Scientist: What surface does this nanobody cover on its target, a high-potential iron-sulfur protein from Burkholderiales?

Target: MPHHPTRRTLLRALPAVCLPAVGLSPLGAQAQSLPLLQEDNPTARQLGYVADALRVDRQRFTQYAPGQTCRNCELYGGEAADSQGGCQLFYGVEVKAAGWCSAWKPKAP

Starting nanobody: QVQLQESGGGLVQPGGSLRLSCAASGLTSNLLLASWYRQAPGKERELVATTYRVNDKTQYADSVKGRFTISRDNAKNTVSLQMNSLKPEDTAVYYCNLMALEELGLEEYWGQGTQVTVSS

Backbone model:
Amino acid sequence: MPHHPTRRTLLRALPAVCLPAVGLSPLGAQAQSLPLLQEDNPTARQLGYVADALRVDRQRFTQYAPGQTCRNCELYGGEAADSQGGCQLFYGVEVKAAGWCSAWKPKAP
Amino acid sequence: QVQLQESGGGLVQPGGSLRLSCAASGLTSNLLLASWYRQAPGKERELVATTYRVNDKTQYADSVKGRFTISRDNAKNTVSLQMNSLKPEDTAVYYCNLMALEELGLEEYWGQGTQVTVSS
């Protein structure tokens, strides 16, 4: 089937950089998880990032709707079963799949 | 309305240097990442360099590591690419790409491109 993952060639065709490391952990001794984005990181605070969407500051982020998480965000690079994965906004860190931030947007159907 | 203007391209001999600049006008928000892409004739557009706000990390294509440096000046809303030790293979149109969080969500902006030609 066509690999429409190139849909953001201009943007972030580089999910391959994040995905191989995560997907190969059981097979390779050198595969290591990247550090997790910390909620107290200044950029994370500006984005309202939380590692668990149940803790979204809904007074500050009135656009939040229950069910929105990194797992179903267009920018998320993890697989469906992963508990964490890459995000196109960040390099060298991963986000929790159950998390959320104000840059959330739905995956294309 | 945000507009990006690239500058600093031109013709240079192998081994020379150029500094590309990307100035954003109308940008009022948090720049989350900035990148330079390039496209040579007959080739697909490729990522050259990215700088990330979250941890100030930079990422470079293998072909430019050690020769190119991306930098950002938040006070001037400017992103630059210093290109040293230029090679004929670096000949391409270079594009600035910015991602920023606006009131209505994440937005992506592209410049119009600036030509870099490395030739004897």
């Amino acid at each position: 089937m066509p690999h429409h993952p190139t849909r953001r060639t201009l943007l972030r065709a580089l999910p391959a950089v994040c995905l191989p490391a995560v997907g190969l952990s059981p097979l390779g001794a050198q595969a290591q998880s990247l550090p997790l984005l910390q909620e107290d990181n200044p950029t994370a605070r500006q984005l309202g990032y939380v590692a668990d969407a149940l803790r979204v500051d809904r007074q500050r982020f009135t656009q939040y709707a229950p069910g929105q998480t990194c797992r179903n965000c267009e920018l998320y690079g993890g697989e469906a079963a992963d508990s964490q994965g890459g995000c196109q906004l960040f390099y060298g860190v991963e986000v929790k799949a159950a998390g959320w931030c104000s840059a959330w947007k739905p995956k294309a159907p | 309305q945000v507009q990006l203007q690239e500058s600093g391209g031109g013709l240079v001999q192998p081994g020379g240097s150029l500094r590309l600049s990307c100035a954003a006008s109308g940008l009022t928000s948090n720049l989350l990442l900035a990148s330079w892409y390039r496209q040579a004739p007959g080739k697909e557009r490729e990522l050259v360099a990215t700088t990330y706000r979250v941890n100030d990390k930079t990422q470079y294509a293998d072909s430019v590591k050690g020769r190119f440096t991306i930098s950002r000046d938040n006070a001037k809303n400017t992103v630059s690419l210093q290109m040293n030790s230029l090679k004929p293979e670096d000949t391409a149109v270079y594009y600035c790409n910015l991602m920023a969080l606006e009131e209505l969500g994440l937005e992506e902006y592209w410049g119009q491109g600036t030509q870099v030609t490395v030739s004897s």

Colleague: Mostly loops and some helix, with exposed leucines and aromatic rings among polar groups. All structures and binding outcomes here are computed rather than measured. Numbering runs sequentially along each chain, with no antibody scheme.

Scientist: Is L33R, in CDR1, predicted to enhance affinity, reduce it or leave it alone?

Colleague: Enhance it greatly. Leu33 rests against the target's Leu89, whereas arginine hydrogen-bonds to the backbone of target Gln88. The pose shifts: binder Met99 takes up contact with Leu89, and binder Asn55 loses its bond to the target's Tyr91 backbone. A long hydrogen-bond donor seems to suit this loop. This design becomes the reference, our basis for comparison.

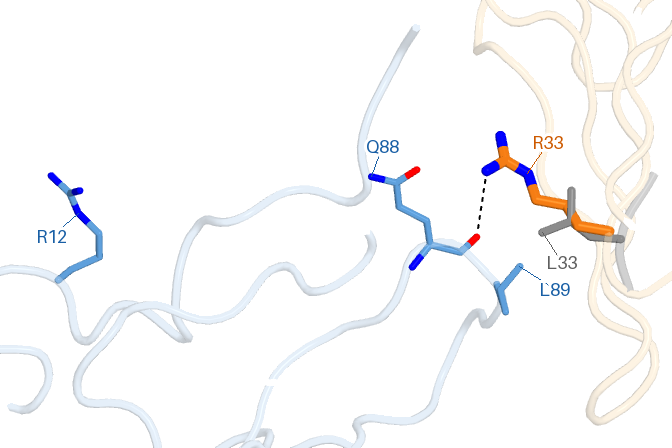
L33R near target Gln88 and Leu89, with the old side chain gray, the new one orange and target residues blue. Only one of the repeated predictions is pictured each time, with dashes for its possible hydrogen bonds; a bond that most other predictions lack is treated as absent in the text.

Scientist: Gain, loss or no change from R33I?

Colleague: A large predicted loss. Isoleucine trades the Gln88 bond for contact with target Leu89, and the pose shifts, taking binder Met99 off that leucine. Binder Val54 and Asn55 regain their starting hydrogen bonds, which apparently cannot compensate.

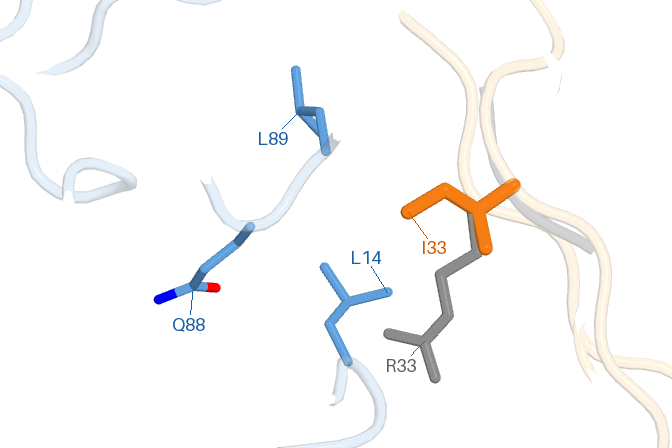
R33I near target Gln88 and Leu89, with the old binder laid onto the new pose.

Scientist: How does E103N, in CDR3, affect recognition of the target?

Colleague: Predicted recognition suffers badly. The substitution removes a negative charge, but neither side chain touches the target consistently, so the contacts leave this unexplained.

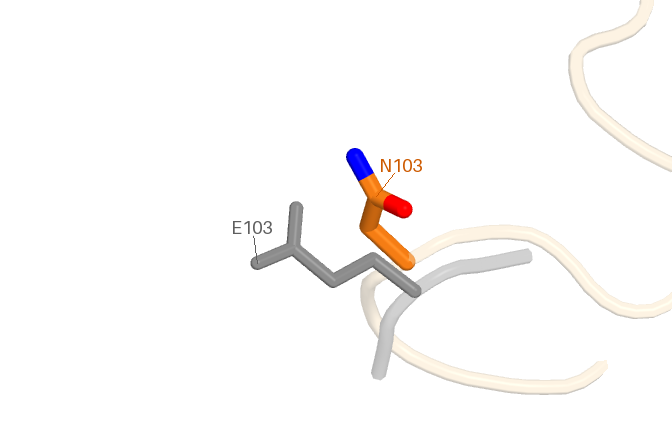
E103N, with no target residue close enough to draw.

Scientist: Would ordering Y52L, in CDR2, give me a better binder?

Colleague: No, a much worse one is predicted. Tyr52 lies against the target's Leu89, Phe90 and Tyr91, and with leucine the binder cannot be placed reliably. Hydrophobic character alone seems insufficient for this patch.

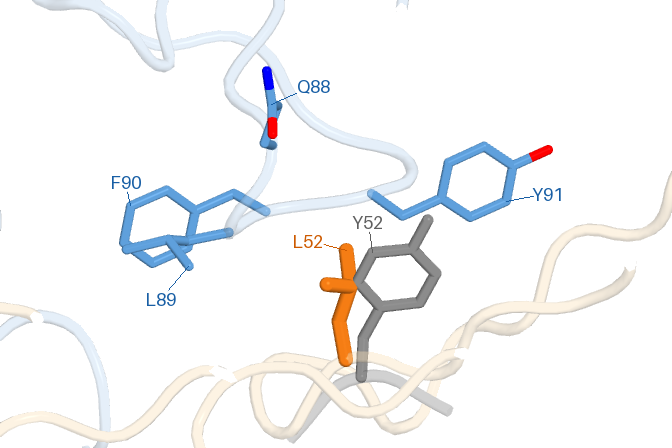
Y52L beside target Leu89, Phe90 and Tyr91.

Scientist: Your verdict on L101Y, in CDR3: tighter, looser or the same?

Colleague: Much looser, by prediction. Leu101 fits against the target's Leu47, Ser102 and Ala103. Tyrosine adds a hydrogen bond to Ser102 but loses Ala103, and the pose moves. The ring may be too bulky here.

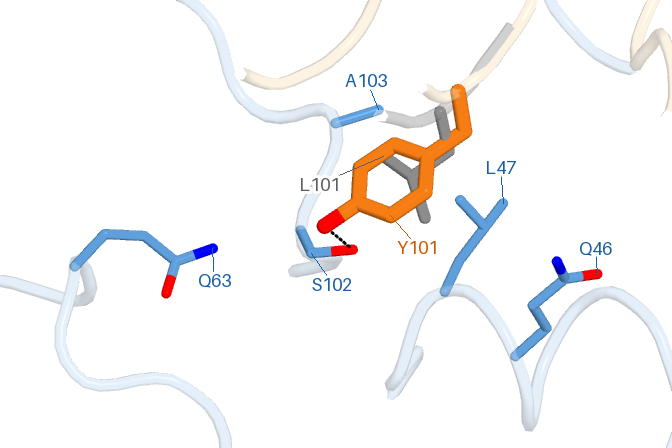
L101Y near target Leu47, Ser102 and Ala103.

Scientist: How would you categorise Y52W?

Colleague: Strongly affinity-reducing, as modelled. Tyrosine's fit against target Leu89, Phe90 and Tyr91 gives way to an uncertain placement of the binder. Since leucine also loses, the patch may need tyrosine's particular size and shape.

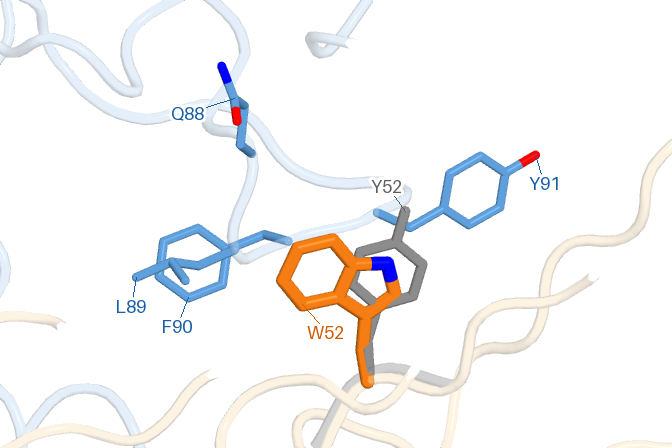
Y52W, laid onto the earlier pose, beside target Leu89, Phe90 and Tyr91.

Scientist: Is M99R, in CDR3, a gain, a loss or neither?

Colleague: A large computed loss. Arginine keeps methionine's contact with target Leu89 and adds a hydrogen bond to Gln88, so the contacts alone don't explain it. Perhaps a charge is costly beside that leucine and the binder's own Arg33.

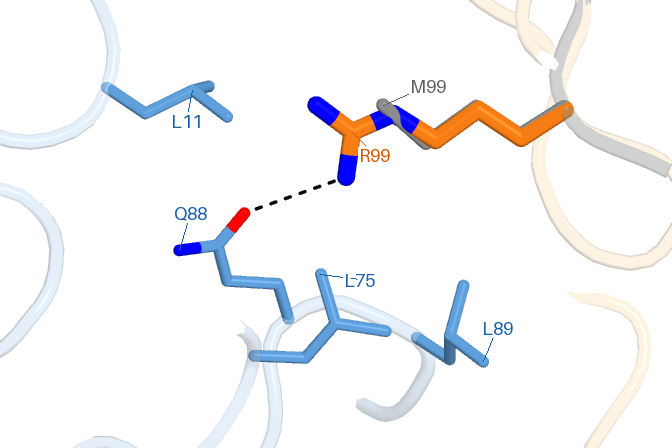
M99R near target Leu75, Gln88 and Leu89, with the old binder laid onto the new pose.

Scientist: Help me understand what V54Y, in CDR2, does to recognition.

Colleague: Predicted recognition improves. Valine touches the target's Thr43 and Phe90. Tyrosine leaves Thr43, keeps Phe90 and reaches Leu37, Asn41 and Val93, plausibly covering more nonpolar surface. The reference now carries L33R and V54Y.

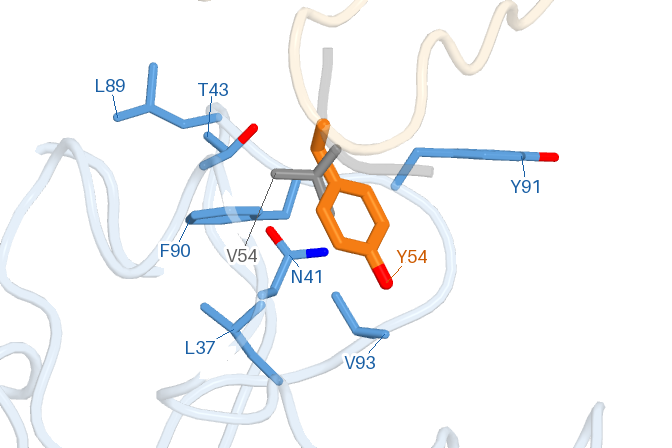
V54Y among target Leu37, Asn41, Thr43, Phe90 and Val93.

Scientist: Would R33E give me a better binder than I have now?

Colleague: No, a far worse one is expected. In this reference Arg33 only grazes target Gln88, yet glutamate leaves the binding arrangement unresolved. It reverses the charge and cannot donate hydrogen bonds as arginine does, and either could matter.

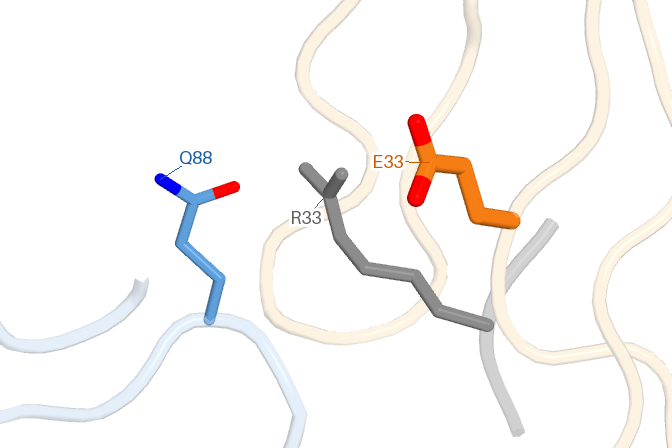
R33E near target Gln88.

Scientist: Tighter, looser or the same with Y52T?

Colleague: Far looser, in the prediction. Again no dependable placement emerges. Threonine offers a hydroxyl, but is probably too short to span target Leu89, Phe90 and Tyr91 as tyrosine does.

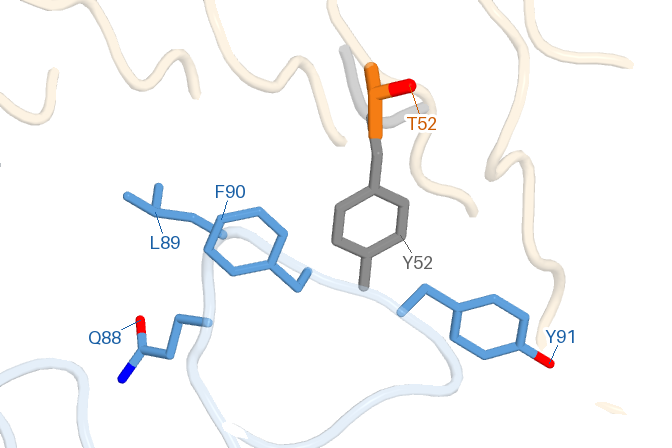
Y52T, laid onto the earlier pose, beside target Leu89, Phe90 and Tyr91.

Scientist: Which category does R33A fall into?

Colleague: Sharply affinity-reducing, as computed. Alanine only brushes target Gln88 and Leu89, and binder Leu106 comes away from Leu89. Given its own light contact, arginine may also help by positioning nearby binder residues.

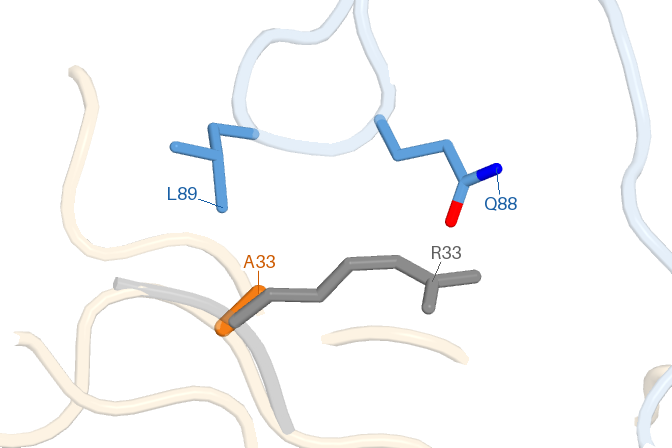
R33A near target Gln88 and Leu89, with the old binder laid onto the new pose.

Scientist: Gain, loss or no change from Y54I?

Colleague: A large predicted loss. Isoleucine keeps target Leu37, Asn41 and Phe90, and adds Thr43 and a backbone hydrogen bond to Asn41, but misses Val93. Binder Asn55 switches its bond from Asn41 to the Tyr91 backbone. Valine also misses Val93, suggesting that tyrosine's reach matters.

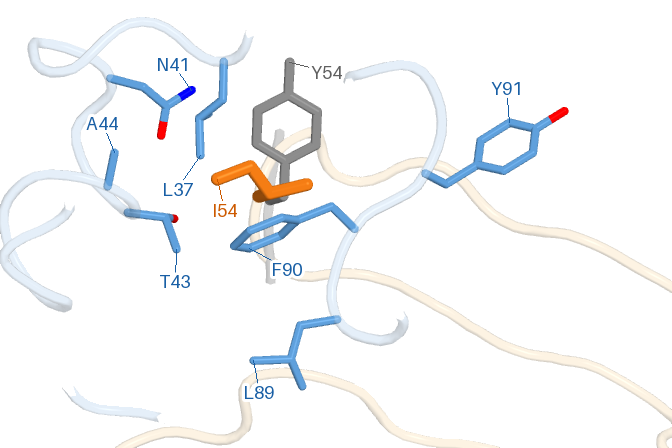
Y54I among target Leu37, Asn41, Thr43 and Phe90.

Scientist: I wonder how L32I, in CDR1, affects recognition.

Colleague: Modelled recognition suffers severely. Leu32 bridges the target's Leu47 and Leu89, whereas isoleucine meets Leu75, Gln88 and Leu89 in a different pose. The two are the same size, so branching nearer the backbone may spoil the fit.

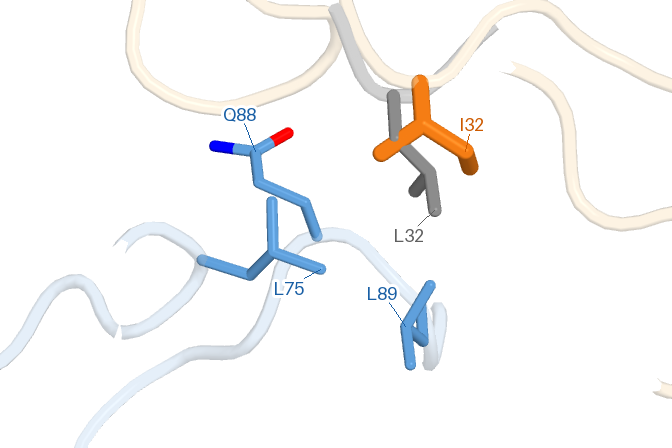
L32I near target Leu75, Gln88 and Leu89, with the old binder laid onto the new pose.

Scientist: Would ordering L106Y, in CDR3, get me a better binder?

Colleague: Yes, a better one is predicted. Leucine touches target Leu75, Leu89 and Ala103. Tyrosine gives up Leu89, adds Glu74 and Lys105, and hydrogen-bonds through its backbone to Lys105 and the Ala103 backbone. Binder Glu107 also forms a salt bridge with Lys105, and binder Arg33 bonds to Gln88. CDR3 seems better anchored, and L106Y joins the reference.

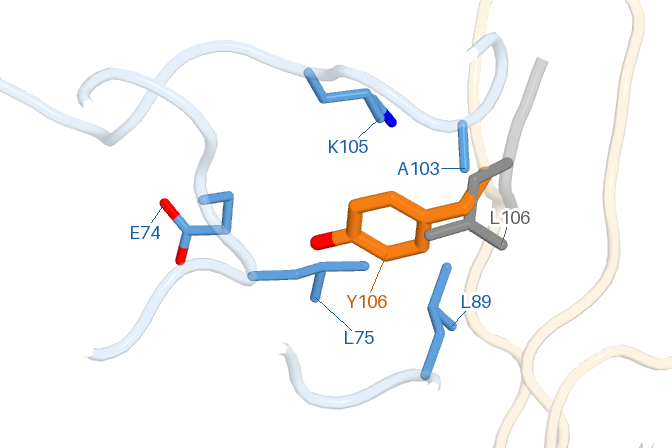
L106Y among target Glu74, Leu75, Leu89, Ala103 and Lys105.

Scientist: And your verdict on L104W, in CDR3?

Colleague: About the same predicted binding. The binder's leucine skims target Gln63, Trp104 and Lys105, while tryptophan settles against Gln63. This position looks peripheral, and the reference keeps leucine.

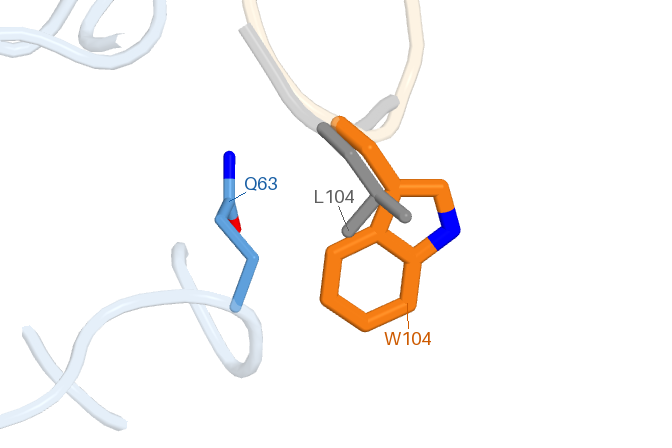
L104W near target Gln63, with the old binder laid onto the new pose.

Scientist: How would you categorise Y106V?

Colleague: Essentially affinity-neutral, as modelled. Valine loses target Glu74 and the hydrogen bond to Lys105, but still touches Leu75, Ala103 and Lys105. Like tyrosine, and unlike leucine, it pairs backbone to backbone with Ala103, which may matter more than the ring. The reference keeps tyrosine.

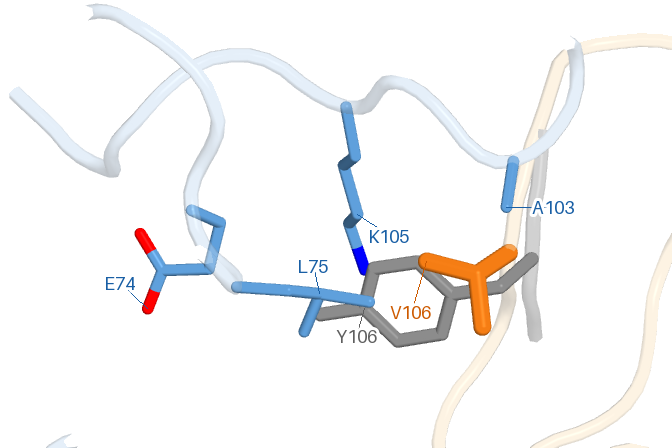
Y106V near target Glu74, Leu75, Ala103 and Lys105.

Scientist: Which design comes out best overall?

Colleague: The one carrying L33R, V54Y and L106Y. It is predicted to bind far better than the starting nanobody, with a confidently modelled interface.

Final nanobody: QVQLQESGGGLVQPGGSLRLSCAASGLTSNLLRASWYRQAPGKERELVATTYRYNDKTQYADSVKGRFTISRDNAKNTVSLQMNSLKPEDTAVYYCNLMALEELGYEEYWGQGTQVTVSS

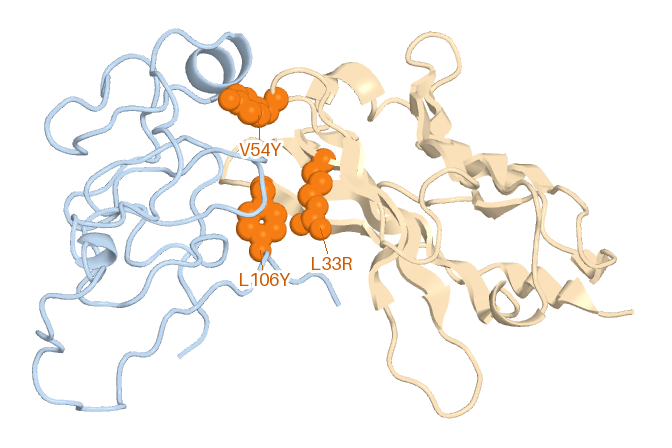
The final complex, with the target pale blue, the binder pale orange and the side chains that differ from the start as orange spheres.

Scientist: So what does this target want from a binder?

Colleague: The predictions favor close-fitting cover for its hydrophobic patch at Leu89, Phe90 and Tyr91. The binder supplies this with Tyr52, while Tyr54 extends to target Leu37 and Val93. Binder Leu32, Met99 and Leu101 provide nonpolar contact around target Leu47, Leu75, Leu89 and Ala103.

For polar anchors, they favor binder Arg33 facing target Gln88, and tyrosine or valine at binder position 106, pairing with the target's Ala103 backbone. The best design also has binder Glu107 beside target Lys105.

On the binder, they argue against replacing Tyr52, Arg33 or Glu103, and against isoleucine at 32 or 54, arginine at 99 and tyrosine at 101. The last two each add a hydrogen bond yet are predicted to bind much worse, so a new bond alone is no reason to keep a substitution.